Reshaping a nanobody interface on TIFA

A proline in a loop of the target sits among several side chains of the starting nanobody, its rigid ring offering them a small nonpolar surface. The target is TRAF-interacting protein with FHA domain-containing protein A (TIFA) from Sorex. All structures here are predicted, and changes in binding are scored by computation rather than measured.

Target sequence: MSYFEEADTEETVTCLQMTLYHPSQQQNEIFQSIKFYNREKLPSSEVVRFGRNSSICRYTFQDRQVSRVQFSLQLFKKFDSSVLSFEIKNMSKKTSLLVDNKELGYLNKMDLPYRCMVRFGDYQFLLEKEDGESLEFFETQFILSPKSLSQENNWPAQKPVPEDGSYSSWCTQDSSPLEMDENEF

Starting nanobody: QVQLQESGGGLVQAGGSLRLSCAASGNLFGIIYMGWYRQAPGKEREFVASINWKGKIDYADSVKGRFTISRDNAKNTVYLQMNSLKPEDTAVYYCAVYKLSTEEEGQLLFYWGQGTQVTVSS

The predicted pose of the binder on its target:
Amino acid sequence: MSYFEEADTEETVTCLQMTLYHPSQQQNEIFQSIKFYNREKLPSSEVVRFGRNSSICRYTFQDRQVSRVQFSLQLFKKFDSSVLSFEIKNMSKKTSLLVDNKELGYLNKMDLPYRCMVRFGDYQFLLEKEDGESLEFFETQFILSPKSLSQENNWPAQKPVPEDGSYSSWCTQDSSPLEMDENEF
Amino acid sequence: QVQLQESGGGLVQAGGSLRLSCAASGNLFGIIYMGWYRQAPGKEREFVASINWKGKIDYADSVKGRFTISRDNAKNTVYLQMNSLKPEDTAVYYCAVYKLSTEEEGQLLFYWGQGTQVTVSS
Repeated sequence: MSYFEEADTEETVTCLQMTLYHPSQQQNEIFQSIKFYNREKLPSSEVVRFGRNSSICRYTFQDRQVSRVQFSLQLFKKFDSSVLSFEIKNMSKKTSLLVDNKELGYLNKMDLPYRCMVRFGDYQFLLEKEDGESLEFFETQFILSPKSLSQENNWPAQKPVPEDGSYSSWCTQDSSPLEMDENEF
Repeated sequence: QVQLQESGGGLVQAGGSLRLSCAASGNLFGIIYMGWYRQAPGKEREFVASINWKGKIDYADSVKGRFTISRDNAKNTVYLQMNSLKPEDTAVYYCAVYKLSTEEEGQLLFYWGQGTQVTVSS
């Protein structure tokens, strides 16, 4: 066989899963503009902005404690890599952006590891990346955490592989509760 | 529209046990998780335990090892078994549900119960 029979197989895309927590998430409209458990496909050329200003930001939070543009994500390809990487940049003069143990001031930036905790104010984002083959597109998915992610053992140096294989660790088309049998709780 | 009815609260001596129940009714499609929160006098409501649609269970550190959450899908009911109770566990316990809206894609809907009082005497 002189060519690949798998040429028509759908190219996988990089997925960024973002598990959110805020102590007021049950009492306020702060996540009103976020679509949870949906996968959104975006071009890798987009600079994805997070903040209060809905004219500029892809993802907005209805909270006056959040800057008009709080932070941004931009995808890039490292010199010796075949997959997309993420760069995070703090866009807020008011608050520092914490990425695990590193504090980023205004306009400071860093490359994201595959799994990290991003915090600003009372917001907690657990970011988890699953690589894909496409360099033109990626996906985002937001998950709600019922409890704080800042437990003392929440930042393992390495990502555990679940024995039963289905925790909130990566994006798939089958991760939505609405795709499950309605008799399952 | 989801309605939540808690029961099982009461007065118990330290070291004792109670079992809370929360029966859910109404539009139960799309539940992400059911769980328990509690609020002591003068304090903010805090997370206690949850069970999500895939069966994953989470506990607050302060109750881990003493409390057990479980569910009965046939009755649409979630239970909280509370053992080795301490005076610090005294609070109103609220059942809570997060679900996805079937009308607006990705929108979360949140429901509280009316609460049940748990008092642990020393």

Numbering runs sequentially along each chain, not by an antibody scheme. Each step mutates the baseline, the best nanobody so far.

The first step changes Leu28 to Ile and Phe29 to Leu in CDR1, and the result is superior by the score. Position 28 has no stable contact either way, while position 29 leaves target Leu178 and binder Tyr98 leaves target Gln26 as the pose shifts. These losses do not explain the gain. Both mutations are kept.

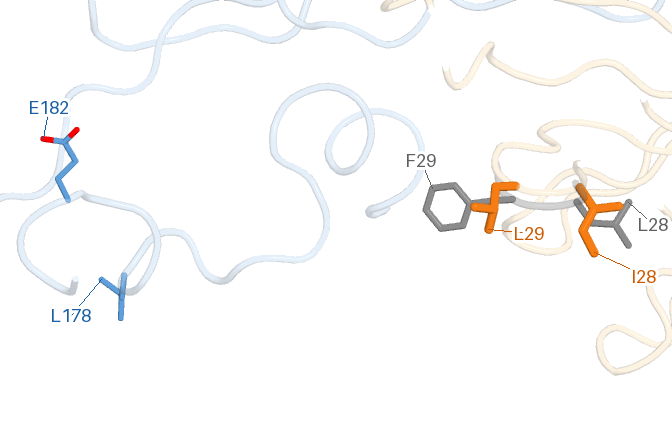
Phe29 to Leu and Leu28 to Ile, with old side chains gray, new ones orange, and target Leu178 and Glu182 blue. Throughout, dashed lines are the polar contacts of just the one model drawn; the description keeps to bonds found in a majority of the models.

Ile32 to Thr in CDR1, with Leu109 to Ser in CDR3, is inferior by the score. Thr32 still meets target Tyr37 and adds Pro177, while position 109 stays unengaged. A polar hydroxyl may suit these rings less well than isoleucine's hydrocarbon.

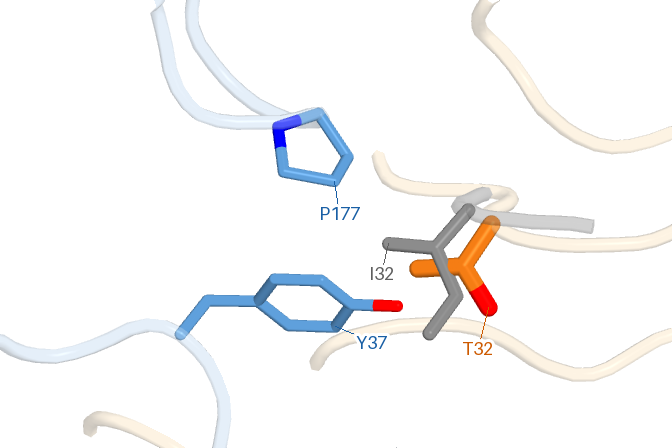
Ile32 to Thr beside target Tyr37 and Pro177.

Changing Tyr33 to Ile in CDR1 and Trp53 to Phe in CDR2 gives an inferior score. Ile33 keeps target Pro146 but trades a hydrogen bond to the Leu144 backbone for packing, and Phe53 keeps target Tyr37 but loses Trp170. The cost may lie in the accompanying shift, which separates binder Leu100 and Glu105 from target Tyr37 and Asn38.

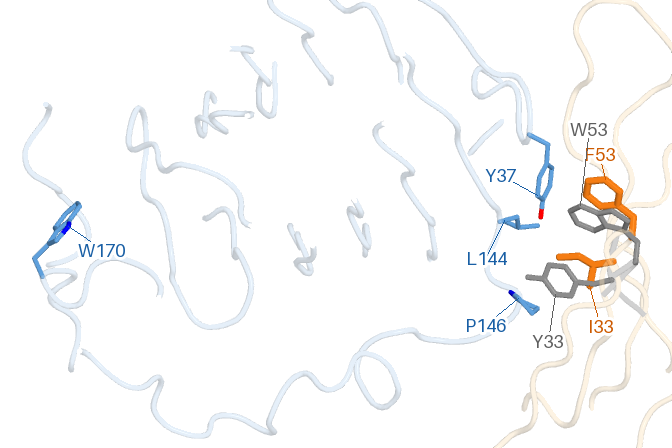
Tyr33 to Ile and Trp53 to Phe with target Tyr37, Leu144, Pro146 and Trp170.

Gly30 to Arg in CDR1 and Lys54 to Arg in CDR2 leave the score essentially level, so the baseline stands. Arg30 only grazes target Met180, and position 54 loses a faint contact with target Asp174. Neither arginine finds a salt bridge.

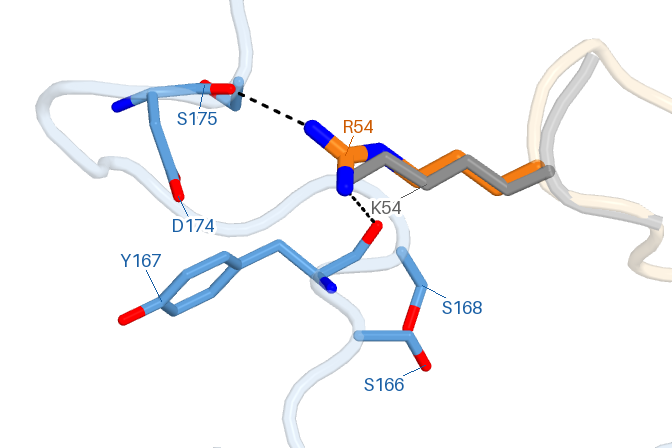
Lys54 to Arg near target Tyr167 and Asp174, with the old binder overlaid on the new pose.

With Tyr33 to Trp and Trp53 to Ile, the design is far inferior by the score. Trp33 rests on target Pro146 without the bond to Leu144, and Ile53 lets go of target Tyr37 and Trp170. A short, branched side chain probably cannot reach as the ring does.

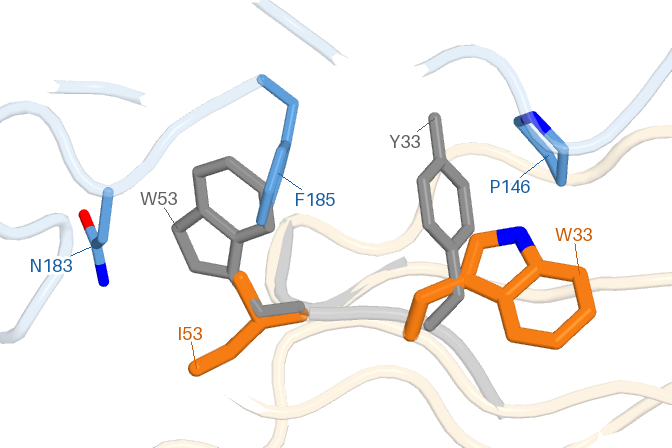
Trp53 to Ile and Tyr33 to Trp, overlaid in the new pose, with target Pro146, Asn183 and Phe185.

Tyr59 to Val in CDR2 and Leu108 to Gln in CDR3 prove inferior by the score. Position 59 loses its backbone hydrogen bond to target Lys147. Gln108 retains target Phe36 but not Leu144, suggesting that an amide is a poor bridge between these hydrophobic residues.

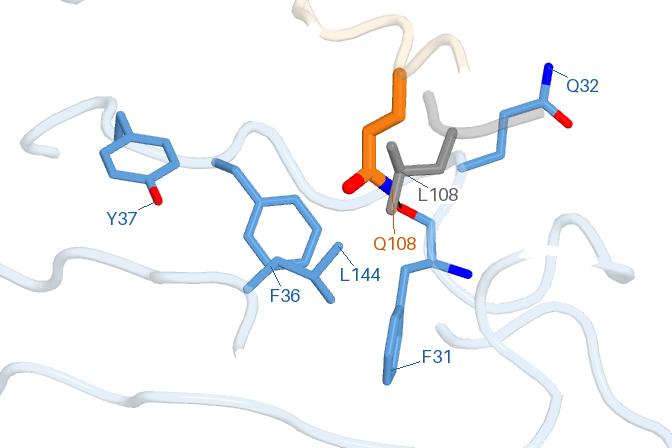
Leu108 to Gln with target Phe31, Phe36 and Leu144.

The next step pairs Tyr33 to Ile with Ile57 to Leu in CDR2 and is superior by the score. Ile33 lies against target Pro146 without the bond to Leu144, so nonpolar packing appears sufficient here. Position 57 makes no lasting contact before or after, though its contribution cannot be excluded. Both mutations enter the baseline.

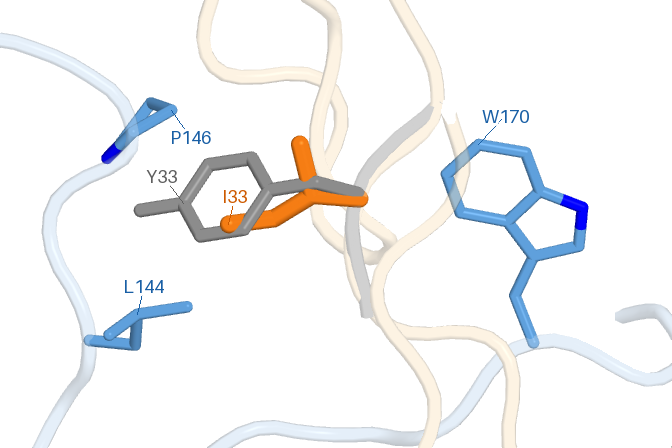
Tyr33 to Ile, overlaid in the new pose, with target Leu144, Pro146 and Trp170.

After Leu29 to Phe and, in CDR2, Gly55 to Arg, the score is about the same. The restored ring makes fuller contact with target Leu178, to no net benefit, and Arg55 finds no partner. Neither is kept.

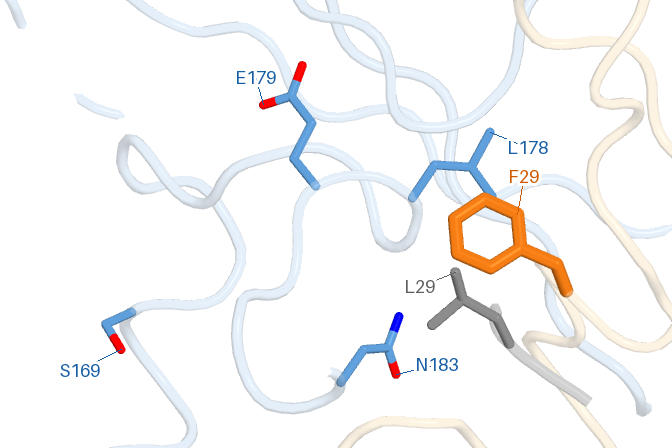
Leu29 to Phe near target Leu178 and Glu179.

Ile28 to Val, combined with Tyr98 to Lys in CDR3, is far inferior by the score. No reliable pose emerges, so the new contacts are unknown. In the baseline, Ile28 is unengaged, whereas Tyr98 hydrogen bonds to target Gln25 and lies against it and Leu144. A flexible, charged chain there is the likelier cause.

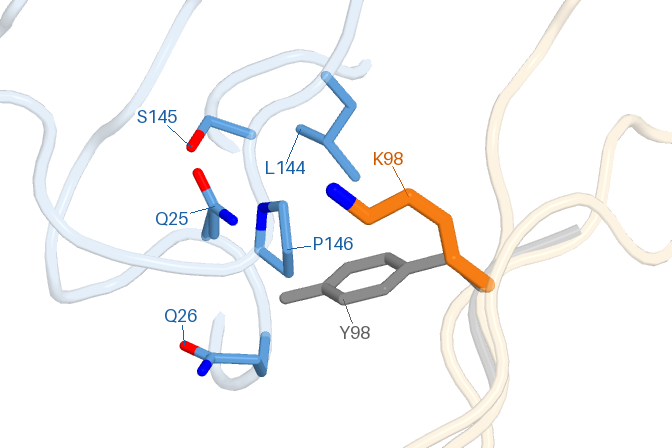
Tyr98 to Lys, laid onto the earlier pose, with target Gln25, Gln26 and Leu144.

Two CDR3 mutations, Leu100 to Ile and Gly106 to Ile, give a greatly inferior score. Ile100 keeps target Tyr37 and Pro177 but loses Leu178. Ile106 touches target Lys35 and Asn38, but glycine's backbone hydrogen bond with target Phe36 disappears, as does binder Glu105's hold on Asn38. The added bulk plausibly pries the backbones apart.

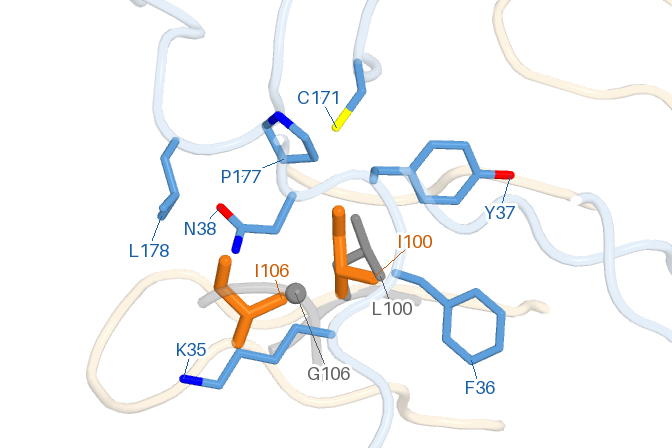
Leu100 to Ile and Gly106 to Ile with target Lys35 through Asn38, Pro177 and Leu178.

The variant carrying Lys54 to Tyr and Tyr98 to Leu is far inferior by the score. It cannot be placed on the target with confidence. Since Lys54 has no stable contact in the baseline, suspicion falls on removing Tyr98's ring and hydroxyl from target Gln25 and Leu144.

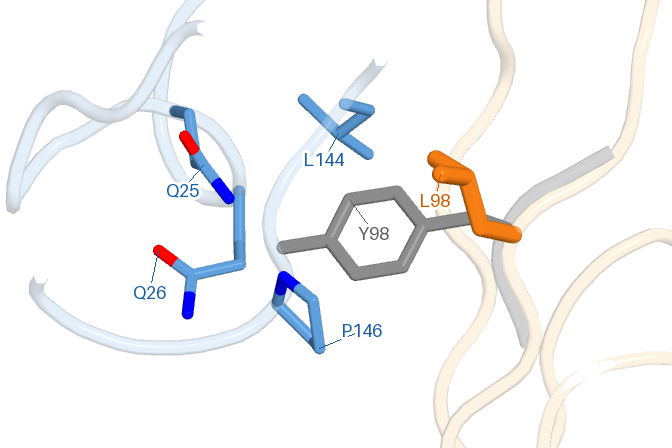
Tyr98 to Leu, laid onto the earlier pose, with target Gln25, Gln26 and Leu144.

Trp53 to Phe together with Tyr98 to Phe is also far inferior by the score. Phe53 keeps target Tyr37 and adds Met180 and Phe185. Phe98 preserves the packing but cannot hydrogen bond to target Gln25, and the bonds from binder Tyr37 and Glu105 to target Gln26 and Asn38 also vanish. This suggests that the hydroxyl at 98 helps set the pose.

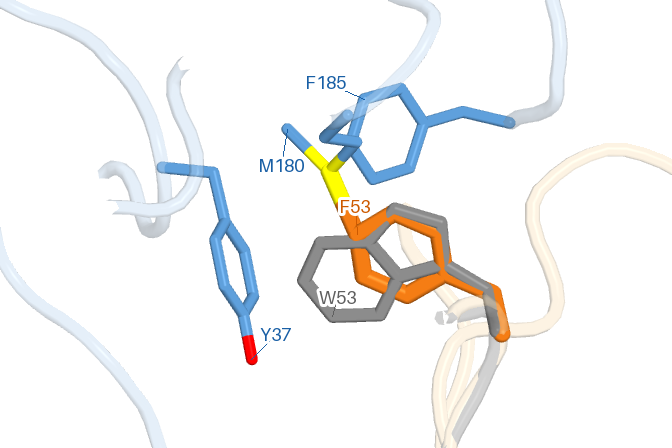
Trp53 to Phe, overlaid in the new pose, with target Tyr37, Met180 and Phe185.

Mutating Trp53 to Val and, in CDR3, Phe110 to His yields a much inferior score. His110 stays against target Gln26 and adds hydrogen bonds to it and Asn28. However, Val53 loses target Tyr37, and binder Ile32 and Leu100 leave target Pro177. Again, position 53 seems to need a ring.

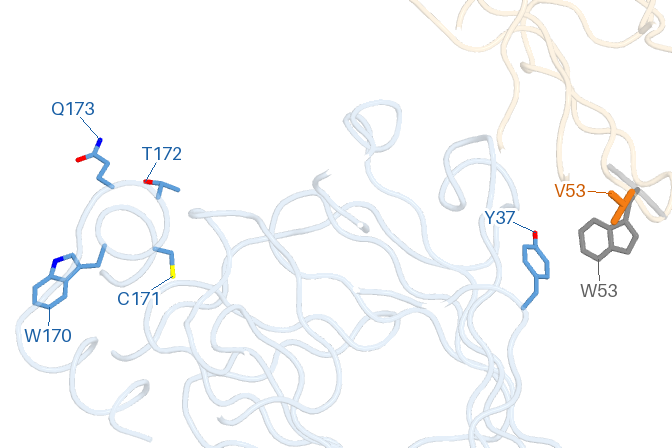
Trp53 to Val with target Tyr37 and Trp170.

Gly30 to Arg together with Trp53 to Phe is superior by the score, and both are carried forward. Phe53 holds target Tyr37, Arg30 brushes target Trp170 where glycine brushed Leu178, and binder Ile32 and Leu100 leave target Pro177. The contacts offer no clear reason for the gain. Both mutations appear in earlier, discarded pairs, so their value seems to depend on context.

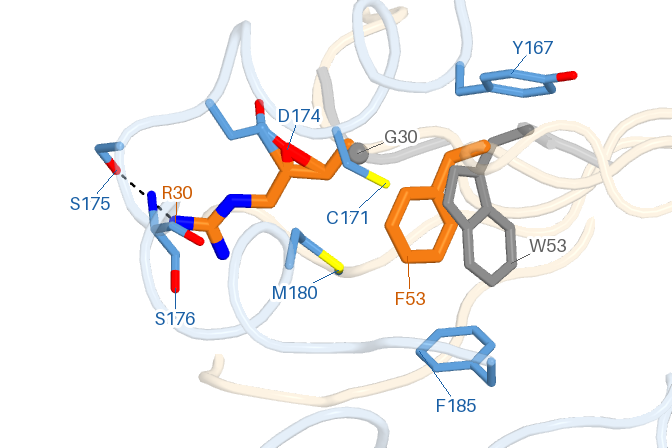
Trp53 to Phe and Gly30 to Arg with target Tyr167, Asp174, Met180 and Phe185.

Ile51 to Tyr in CDR2, with Tyr98 to Leu, is inferior by the score. Position 51 remains out of steady contact. Leu98 still meets target Leu144 but forfeits the hydrogen bonds to Gln25 and Gln26, again pointing to the tyrosine hydroxyl.

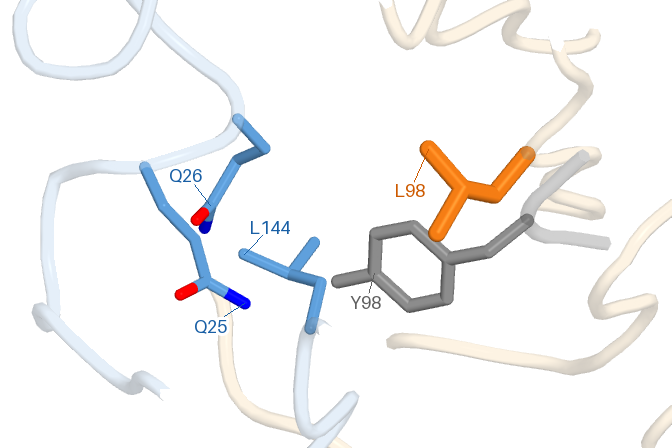
Tyr98 to Leu with target Gln25, Gln26 and Leu144.

The best design overall carries Leu28 to Ile, Phe29 to Leu, Gly30 to Arg, Tyr33 to Ile, Trp53 to Phe and Ile57 to Leu. It is far superior to the start by the score, and its interface is confidently predicted.

Final nanobody: QVQLQESGGGLVQAGGSLRLSCAASGNILRIIIMGWYRQAPGKEREFVASINFKGKLDYADSVKGRFTISRDNAKNTVYLQMNSLKPEDTAVYYCAVYKLSTEEEGQLLFYWGQGTQVTVSS

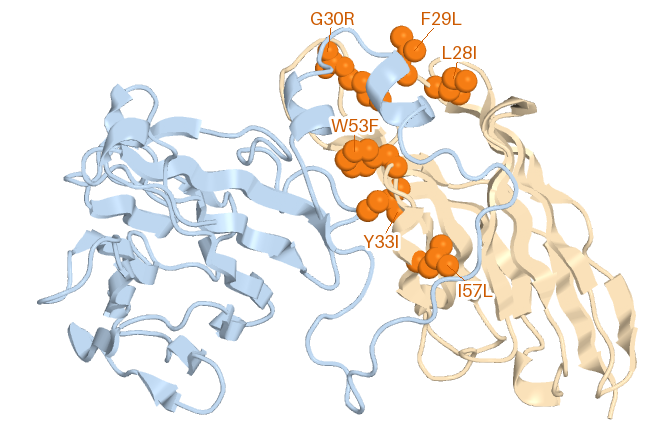
The final complex, with the target pale blue, the binder pale orange and the mutated side chains as orange spheres.

The predictions favor a binder that surrounds target Pro146 with Ile33, Phe47 and Ser50, bonds to its backbone through framework Tyr37, and meets target Lys147 with acidic Asp58 and the backbone of Tyr59. Target Tyr37 is best served by hydrophobic Ile32 and Leu100 and an aromatic ring at 53. In CDR3, they favor Tyr98 for target Gln25, Gln26 and Leu144, Glu105 for target Asn38, Gly106 for backbone pairing with target Phe36, and nonpolar Leu108 between target Phe36 and Leu144.

Because every mutation comes paired, individual effects remain inferences. With that limit, the predictions argue against replacing binder Tyr98, placing branched aliphatic residues at 53, adding bulk at 106, or making 32 and 108 polar.